User: What surface does this minibinder cover on its target, a RiboL-PSP-HEPN domain-containing protein from Actinomycetes?

Target: MKPRQLFDKLADQVSALSTLGQAQETQGQIESSASIYRACIVLSVSALDAYMHEKAAEAFLIAIRQGASATNASIDSYLQIQSSLFNQTQLASSVRYRLSFKTLVTPQAIDKAIDASGSDARAVWRAIGEARGSRESRLRNMLDLQVDRRNQIAHEADWDPAQLAFRRISLDHVTDCTECITSVVHNLDACWI

Starting binder: MSESAQAALVALIQLYNAAKESGVGFDEKKFSEYLEKFKRDPGGFTALMEILDLLIEQIAQNS

Folding the sequences together gives this model.
Amino acid sequence: MKPRQLFDKLADQVSALSTLGQAQETQGQIESSASIYRACIVLSVSALDAYMHEKAAEAFLIAIRQGASATNASIDSYLQIQSSLFNQTQLASSVRYRLSFKTLVTPQAIDKAIDASGSDARAVWRAIGEARGSRESRLRNMLDLQVDRRNQIAHEADWDPAQLAFRRISLDHVTDCTECITSVVHNLDACWI
Amino acid sequence: MSESAQAALVALIQLYNAAKESGVGFDEKKFSEYLEKFKRDPGGFTALMEILDLLIEQIAQNS
Repeated sequence: MKPRQLFDKLADQVSALSTLGQAQETQGQIESSASIYRACIVLSVSALDAYMHEKAAEAFLIAIRQGASATNASIDSYLQIQSSLFNQTQLASSVRYRLSFKTLVTPQAIDKAIDASGSDARAVWRAIGEARGSRESRLRNMLDLQVDRRNQIAHEADWDPAQLAFRRISLDHVTDCTECITSVVHNLDACWI
Repeated sequence: MSESAQAALVALIQLYNAAKESGVGFDEKKFSEYLEKFKRDPGGFTALMEILDLLIEQIAQNS
């Protein structure tokens, strides 16, 4: 199954969770619905990371099989491996293992993976901006905001020390996150080989 | 384990606790098996999707 199709299935599961959170909120279960909504944000960003791991592994293996020495050296440096020492099965597992130590959700981390594969990350994002009818920085900035919120949830329990309260969360925050993440994945899949 | 995988694990445990409140029929053994599979390969979709199916079903029964 292609990385895009696996992402779409996971995104559908996150959407189902958000619908259940909305039902709980309507029934007055405010704390439980907020927990579901926070989980939806974290899981959406994790779905992007899972997509990027599968897509980058695919891109790296294609590039290594094509045998361009500069691209192979770029991948070897990025993953800290010697790809020429592996047979085809060992190569696939080594690439996936080395990628598993990387988080590929920020625009910068995505750029590094695209560049390592022999593609031009600036050209990929420019093509995304052209396809969307907007400057590529708009989607990149929206992604940064979602990653920042994920970090607040995962590392700070979403606590706001300035207000001495948990940060407010709503279905709109989840929808903004899931729409942003889906746009990033779908446009990367269309524009990055 | 990557930072994103650690965040996903925290989210899954929070959802598990919410799902467990209903108590009835929840397959804790299967949840534990899939969670361990996710910990071993957090970049893989399979274990994450299986865990989410269990949690969605349980939370829906609580509603």

Reply: A mostly helical face. Binder helices 1 and 3 lie over the target's hydrophobic Leu10, Leu17, Leu20, Ile36, Ala39 and Leu43, while the start of helix 1 meets its polar Asp49, Arg150 and His155. All structures and binding changes here are computed, not measured.

User: What does the binder mutation E3D do?

Reply: It is predicted to stabilize the complex. Glu3 hydrogen-bonds to target Thr103 and His155. The shorter Asp3 keeps the His155 bond and forms a salt bridge with Arg150, the likely source of the gain. This design becomes the parent, on which further mutations are made.

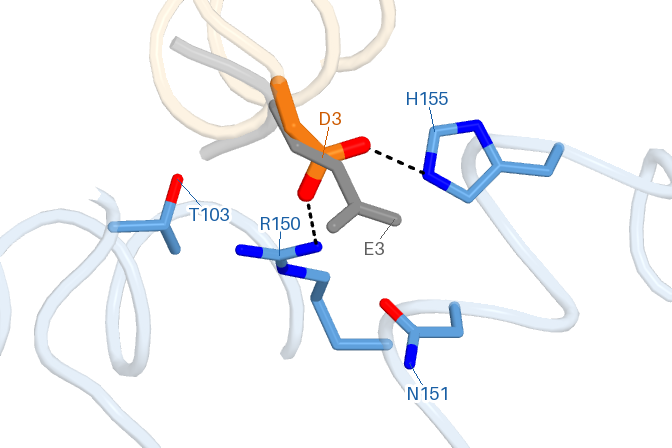
E3D, with the old side chain gray, the new one orange, and target Arg150 and His155 blue. Dashes in these pictures mark polar contacts in a single prediction; the text goes by what most predictions agree on, which may be fewer bonds.

User: And S4Y?

Reply: A large predicted loss. Ser4 hydrogen-bonds to target Asp49. Tyrosine spreads across Ser46, Asp49 and Ala50, and binder Asp3 loses its bond to His155, suggesting that the ring crowds this polar corner.

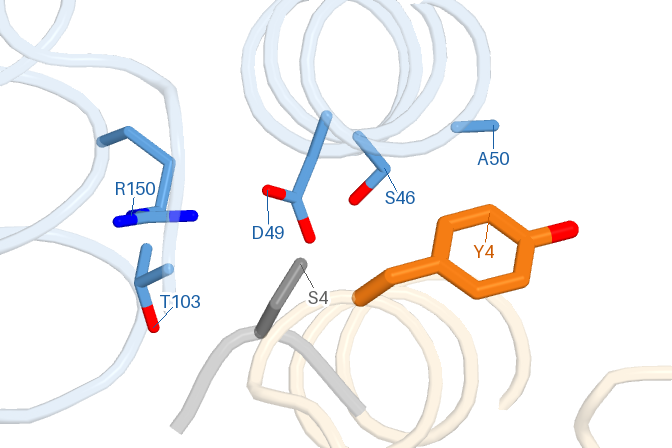
S4Y beside target Ser46, Asp49 and Ala50.

User: What about S4W, F45L and M49F together?

Reply: They are predicted to destabilize the complex severely. In the parent, Ser4 meets target Asp49, Phe45 covers Leu6 and Ala50, and Met49 lies along Leu6, Lys9, Leu10 and Gln13. The mutant cannot be placed reliably, so its contacts offer no explanation.

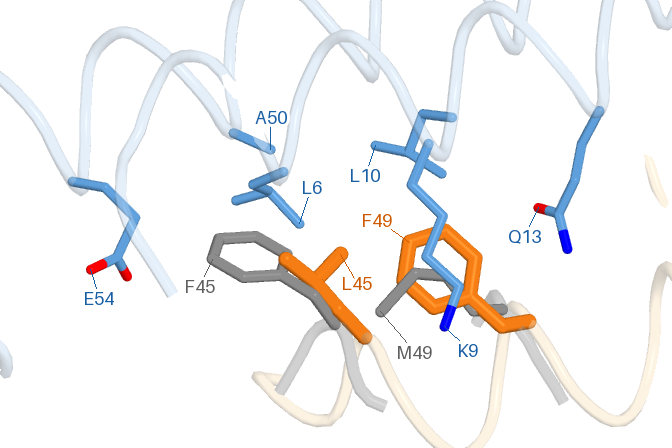
M49F and F45L near target Leu6, Gln13 and Ala50.

User: How does I59V fare?

Reply: The predicted loss is large. Ile59 spans target Leu20 and Ile36, whereas valine, a carbon shorter, reaches only Leu20. Binder Leu48 and Ala60 also lose contacts, so reaching Ile36 may help seat helix 3.

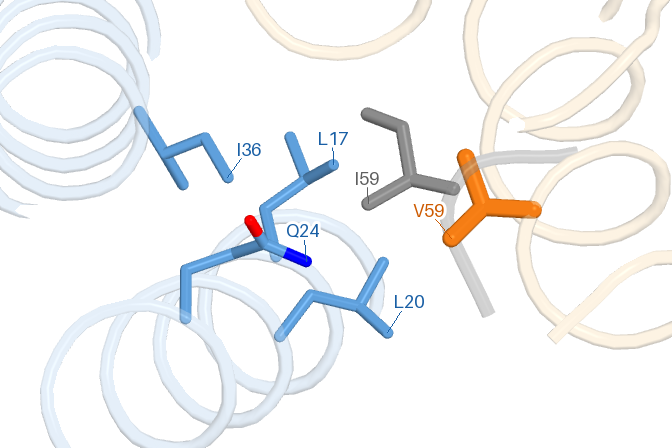
I59V with target Leu20 and Ile36.

User: What happens with I56M and A60D?

Reply: The pair is predicted to destabilize the complex greatly. Position 56 keeps target Ala16 and Leu17 but trades Gln13 for Leu20. Ala60 rests on that leucine, while Asp60 only grazes it. A charge probably suits this hydrophobic spot poorly, though either mutation could be responsible.

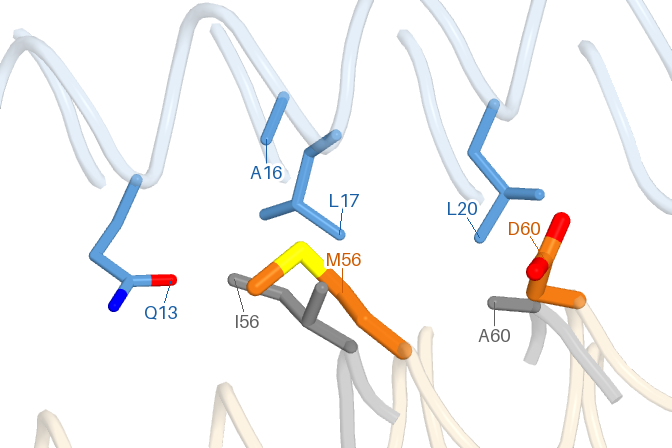
I56M and A60D against target Gln13, Ala16, Leu17 and Leu20.

User: And A7S with L52R?

Reply: This trial gives a large predicted loss. Ala7 contacts target Arg150 and Leu52 contacts Gln13 in the parent, but the mutant has no trustworthy modelled arrangement. Burying arginine near hydrophobic residues is one possible cost.

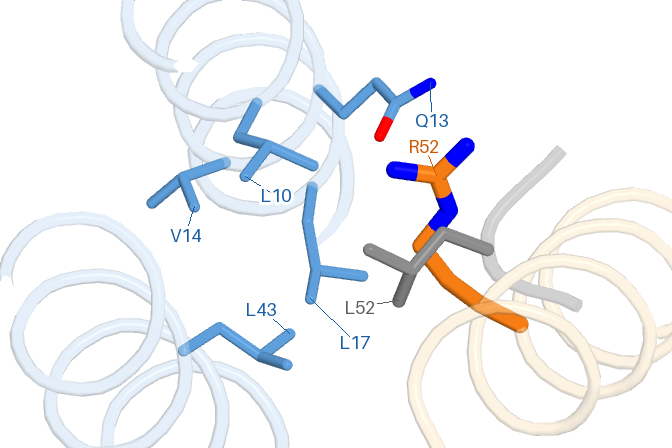
L52R among target Leu10, Gln13, Leu17 and Leu43.

User: What do L9V and Q14L do?

Reply: They bring a predicted gain, and both enter the parent. Gln14 only brushes target Ser35, Arg38 and Ala39, while leucine settles against all three, plausibly burying their nonpolar parts. Position 9 has no consistent target contact either way, making Leu14 the likelier contributor, although it is not tested alone.

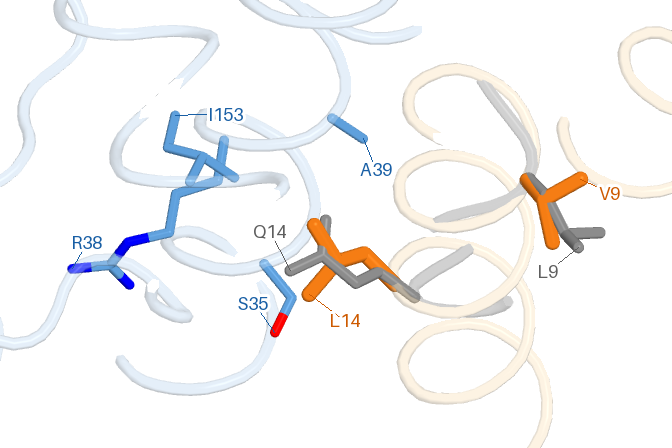
Q14L and L9V, with target Ser35, Arg38 and Ala39.

User: How about L15M, A18Y and F45Y?

Reply: Together they are predicted to destabilize the complex strongly. Positions 15 and 45 keep their partners, but position 18 leaves target Ile36 for Ser35. Helix 1 also loses contacts with Thr103, Arg150 and Ala154, which suggests that it shifts.

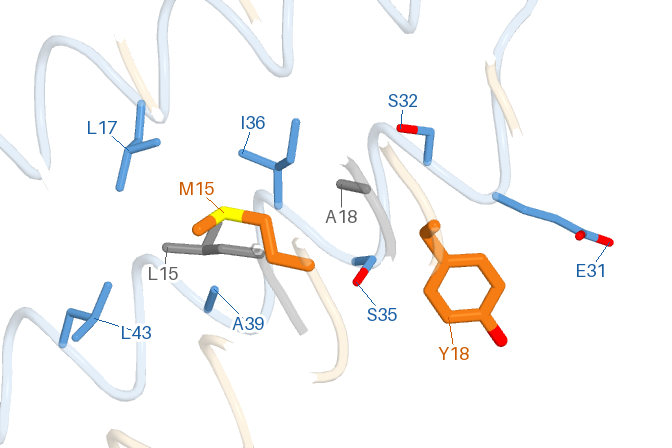
L15M and A18Y near target Leu17, Ser35 and Ile36.

User: And L15M alone?

Reply: Again a large predicted loss, so it could account for the previous result. Methionine touches target Leu17, Ile36 and Ala39 as leucine does, yet binder Ala7, Val10 and Leu14 all lose contacts. Leucine's branched shape may position the helix better.

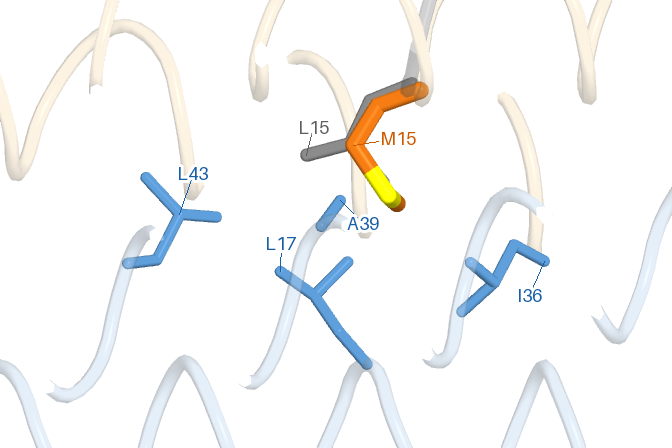
L15M facing target Leu17, Ile36 and Ala39.

User: What comes of L14F, F45W and I56Q?

Reply: A steep loss is predicted. Phe14 exchanges target Ala39 for Ile153, and Trp45 stays on Leu6 and Ala50. Polar Gln56 retains Leu17 but gives up Gln13 and Ala16. Thinner hydrophobic packing may matter, but the effects cannot be separated.

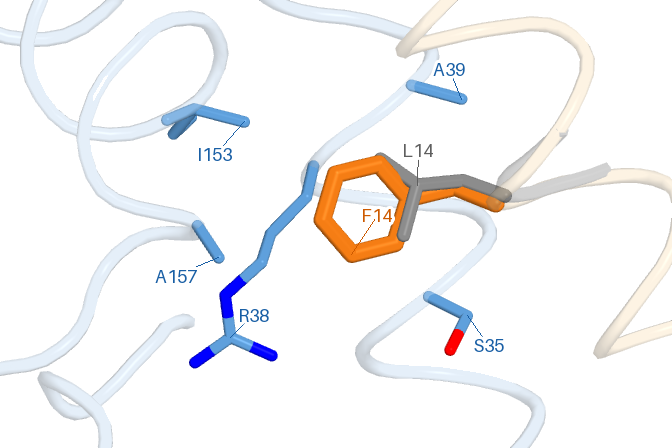
L14F with target Ser35, Arg38, Ala39 and Ile153.

User: What about E21K and L52A?

Reply: They are predicted to destabilize the complex sharply. Glu21 hardly reaches the target, while Lys21 forms a salt bridge with its Glu31. However, Ala52 loses leucine's contacts with target Gln13 and Leu43. A peripheral charge pair apparently cannot repay the missing central packing.

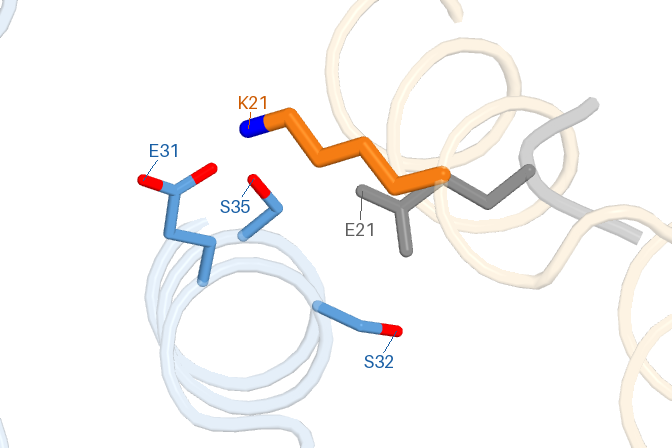
E21K near target Glu31 and Ser32.

User: And A60V with S63D?

Reply: A predicted loss, though a less severe one. Val60 stays on target Leu20, and position 63 still only skims the surface around Gln27. Binder Ser4 and Ile56 lose contact with target Thr103 and Ala16 respectively, but the cause is unclear.

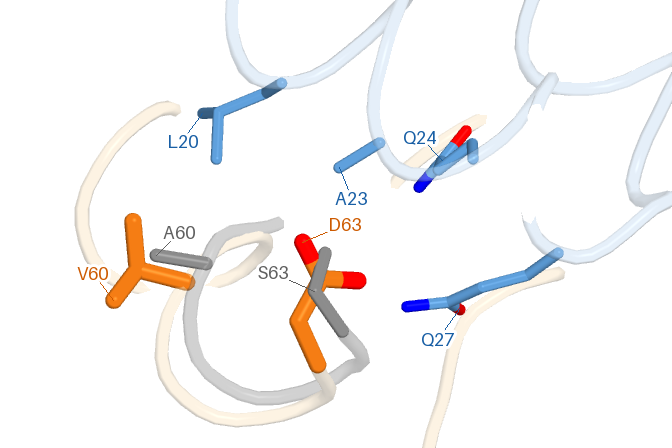
S63D and A60V beside target Leu20, Ala23, Gln24 and Gln27.

User: How do D3E, E21S and I59M compare?

Reply: Predicted stability is about unchanged, so the parent stays. This time Glu3 makes the salt bridge to target Arg150, suggesting that the pairing matters more than side-chain length. Position 21 remains marginal, and Met59 releases target Leu20 but holds Ile36.

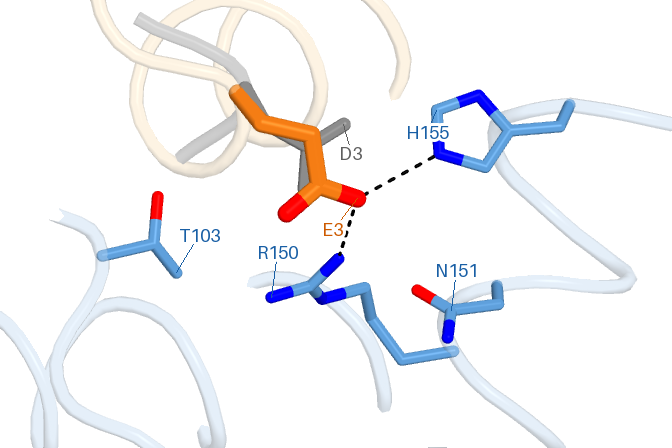
D3E with target Arg150 and His155.

User: What about A8T, F45K and I59L?

Reply: These are predicted to stabilize the complex, and all three are carried forward. Ala8 scarcely meets target Ser46, whereas threonine adds a hydroxyl and hydrogen-bonds to it. Lys45 preserves the ring's contacts with target Leu6 and Ala50, presumably through its hydrocarbon stem. Leu59 drops target Leu20 but keeps Ile36. The new bond may help, though no mutation is isolated.

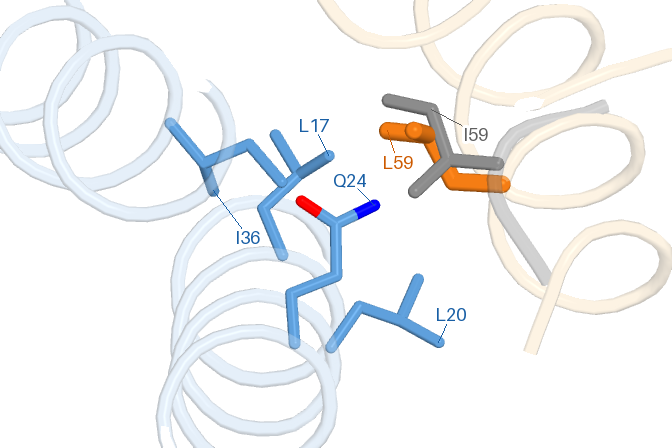
I59L near target Leu20 and Ile36.

User: What do S4N and S63Q change?

Reply: The prediction is essentially level, and neither is kept. Asn4 maintains serine's hydrogen bond to target Asp49 and swaps a backbone bond with Thr103 for a bond to Ser46. Position 63 remains at the fringe.

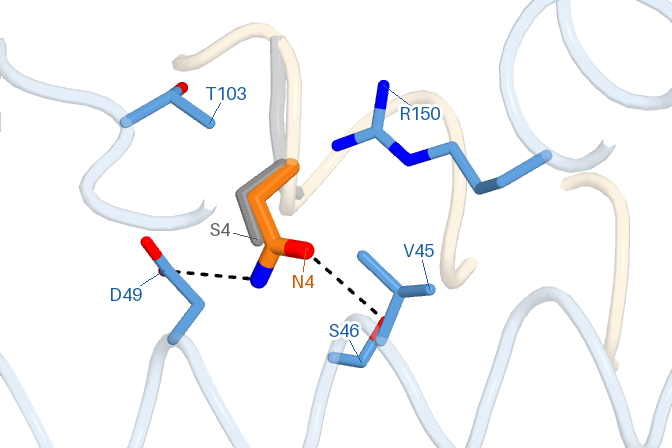
S4N among target Ser46, Asp49 and Thr103.

User: And D3Y, L52Y and L59I?

Reply: They produce a large predicted loss. Tyr3 hydrogen-bonds to target Asn151 and His155 but forfeits the Arg150 salt bridge. Tyr52 keeps leucine's partners, yet binder Leu48 leaves target Leu10 and Met49 loses its backbone bond to Gln13. Ile59 regains target Leu20. Lost charge pairing and crowding are both plausible causes.

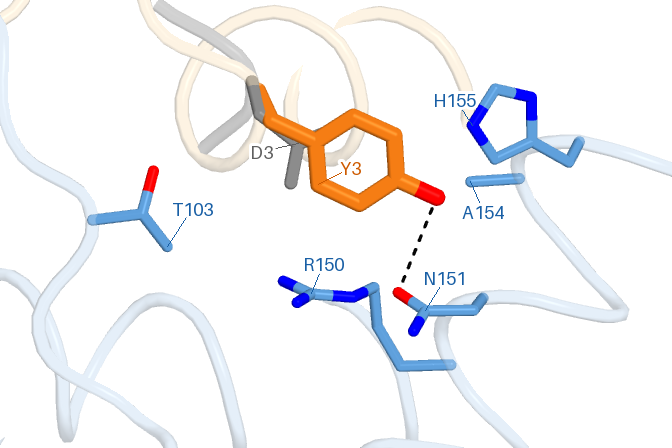
D3Y beside target Arg150, Asn151 and His155.

User: How does S4D with L52W do?

Reply: It is predicted to destabilize the complex greatly. Asp4 bonds to target Ser46 instead of Asp49 and puts a negative charge beside that acid. Trp52 adds target Leu10 and Val14 to leucine's contacts, but binder Lys45 and Leu48 lose packing. Repulsion, excess bulk or both may be at work.

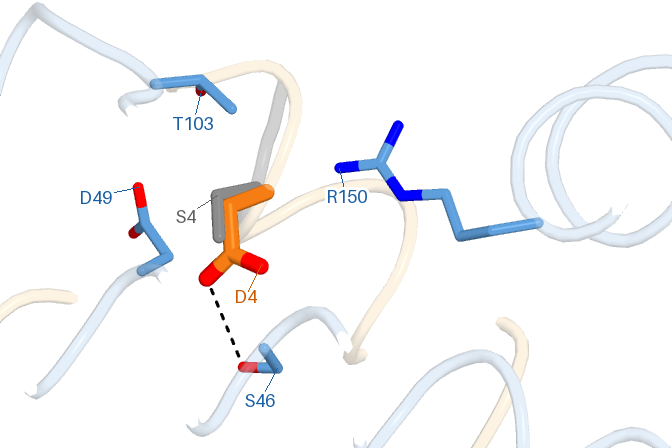
S4D near target Ser46, Asp49 and Thr103.

User: What about S4N, A7S and E21Q?

Reply: No appreciable change is predicted, and the parent stands. Asn4 keeps the hydrogen bond to target Asp49, gains one to Arg150 and loses the backbone bond to Thr103. Positions 7 and 21 have little contact before or after.

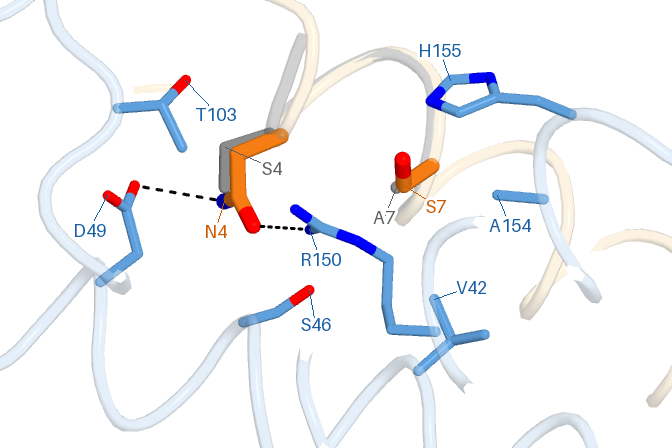
S4N and A7S with target Val42, Asp49 and Arg150.

User: Which design comes out best overall?

Reply: The one carrying E3D, A8T, L9V, Q14L, F45K and I59L, a large predicted gain over the start, with a confidently modelled interface.

Final binder: MSDSAQATVVALILLYNAAKESGVGFDEKKFSEYLEKFKRDPGGKTALMEILDLLIEQLAQNS

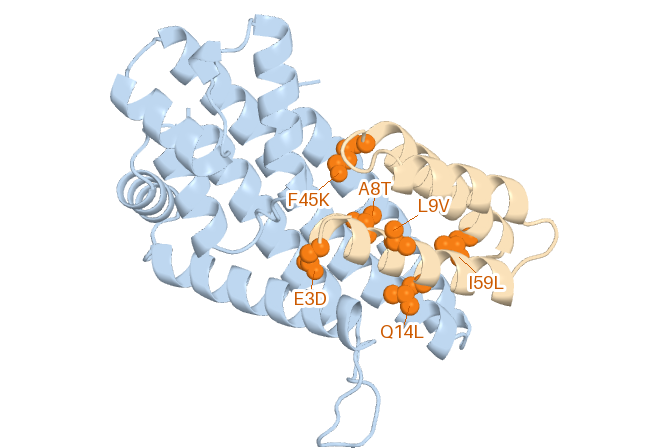
The final complex, with the target pale blue, the binder pale orange and side chains that differ from the start as orange spheres.

User: What does this target want from a binder?

Reply: At the polar corner, the predictions favor an acid at binder position 3 that pairs with target Arg150, and a small, neutral hydrogen-bonding residue at 4 facing Asp49. Threonine at 8, bonding to target Ser46, and leucine at 14, against Ser35, Arg38 and Ala39, each belong to a favorable combination.

Across the hydrophobic face, they favor aliphatic side chains: binder Leu15 on target Leu17, Ile36 and Ala39, Leu52 on Gln13 and Leu43, Ile56 on Ala16 and Leu17, and a residue at 59 long enough to reach Ile36.

The clearest things to avoid in the binder are tyrosine at 4, methionine at 15 and valine at 59, each a large predicted loss alone. Combined mutations also argue, less directly, against an acid at 4 or 60 and against tiny, charged or aromatic residues at 52.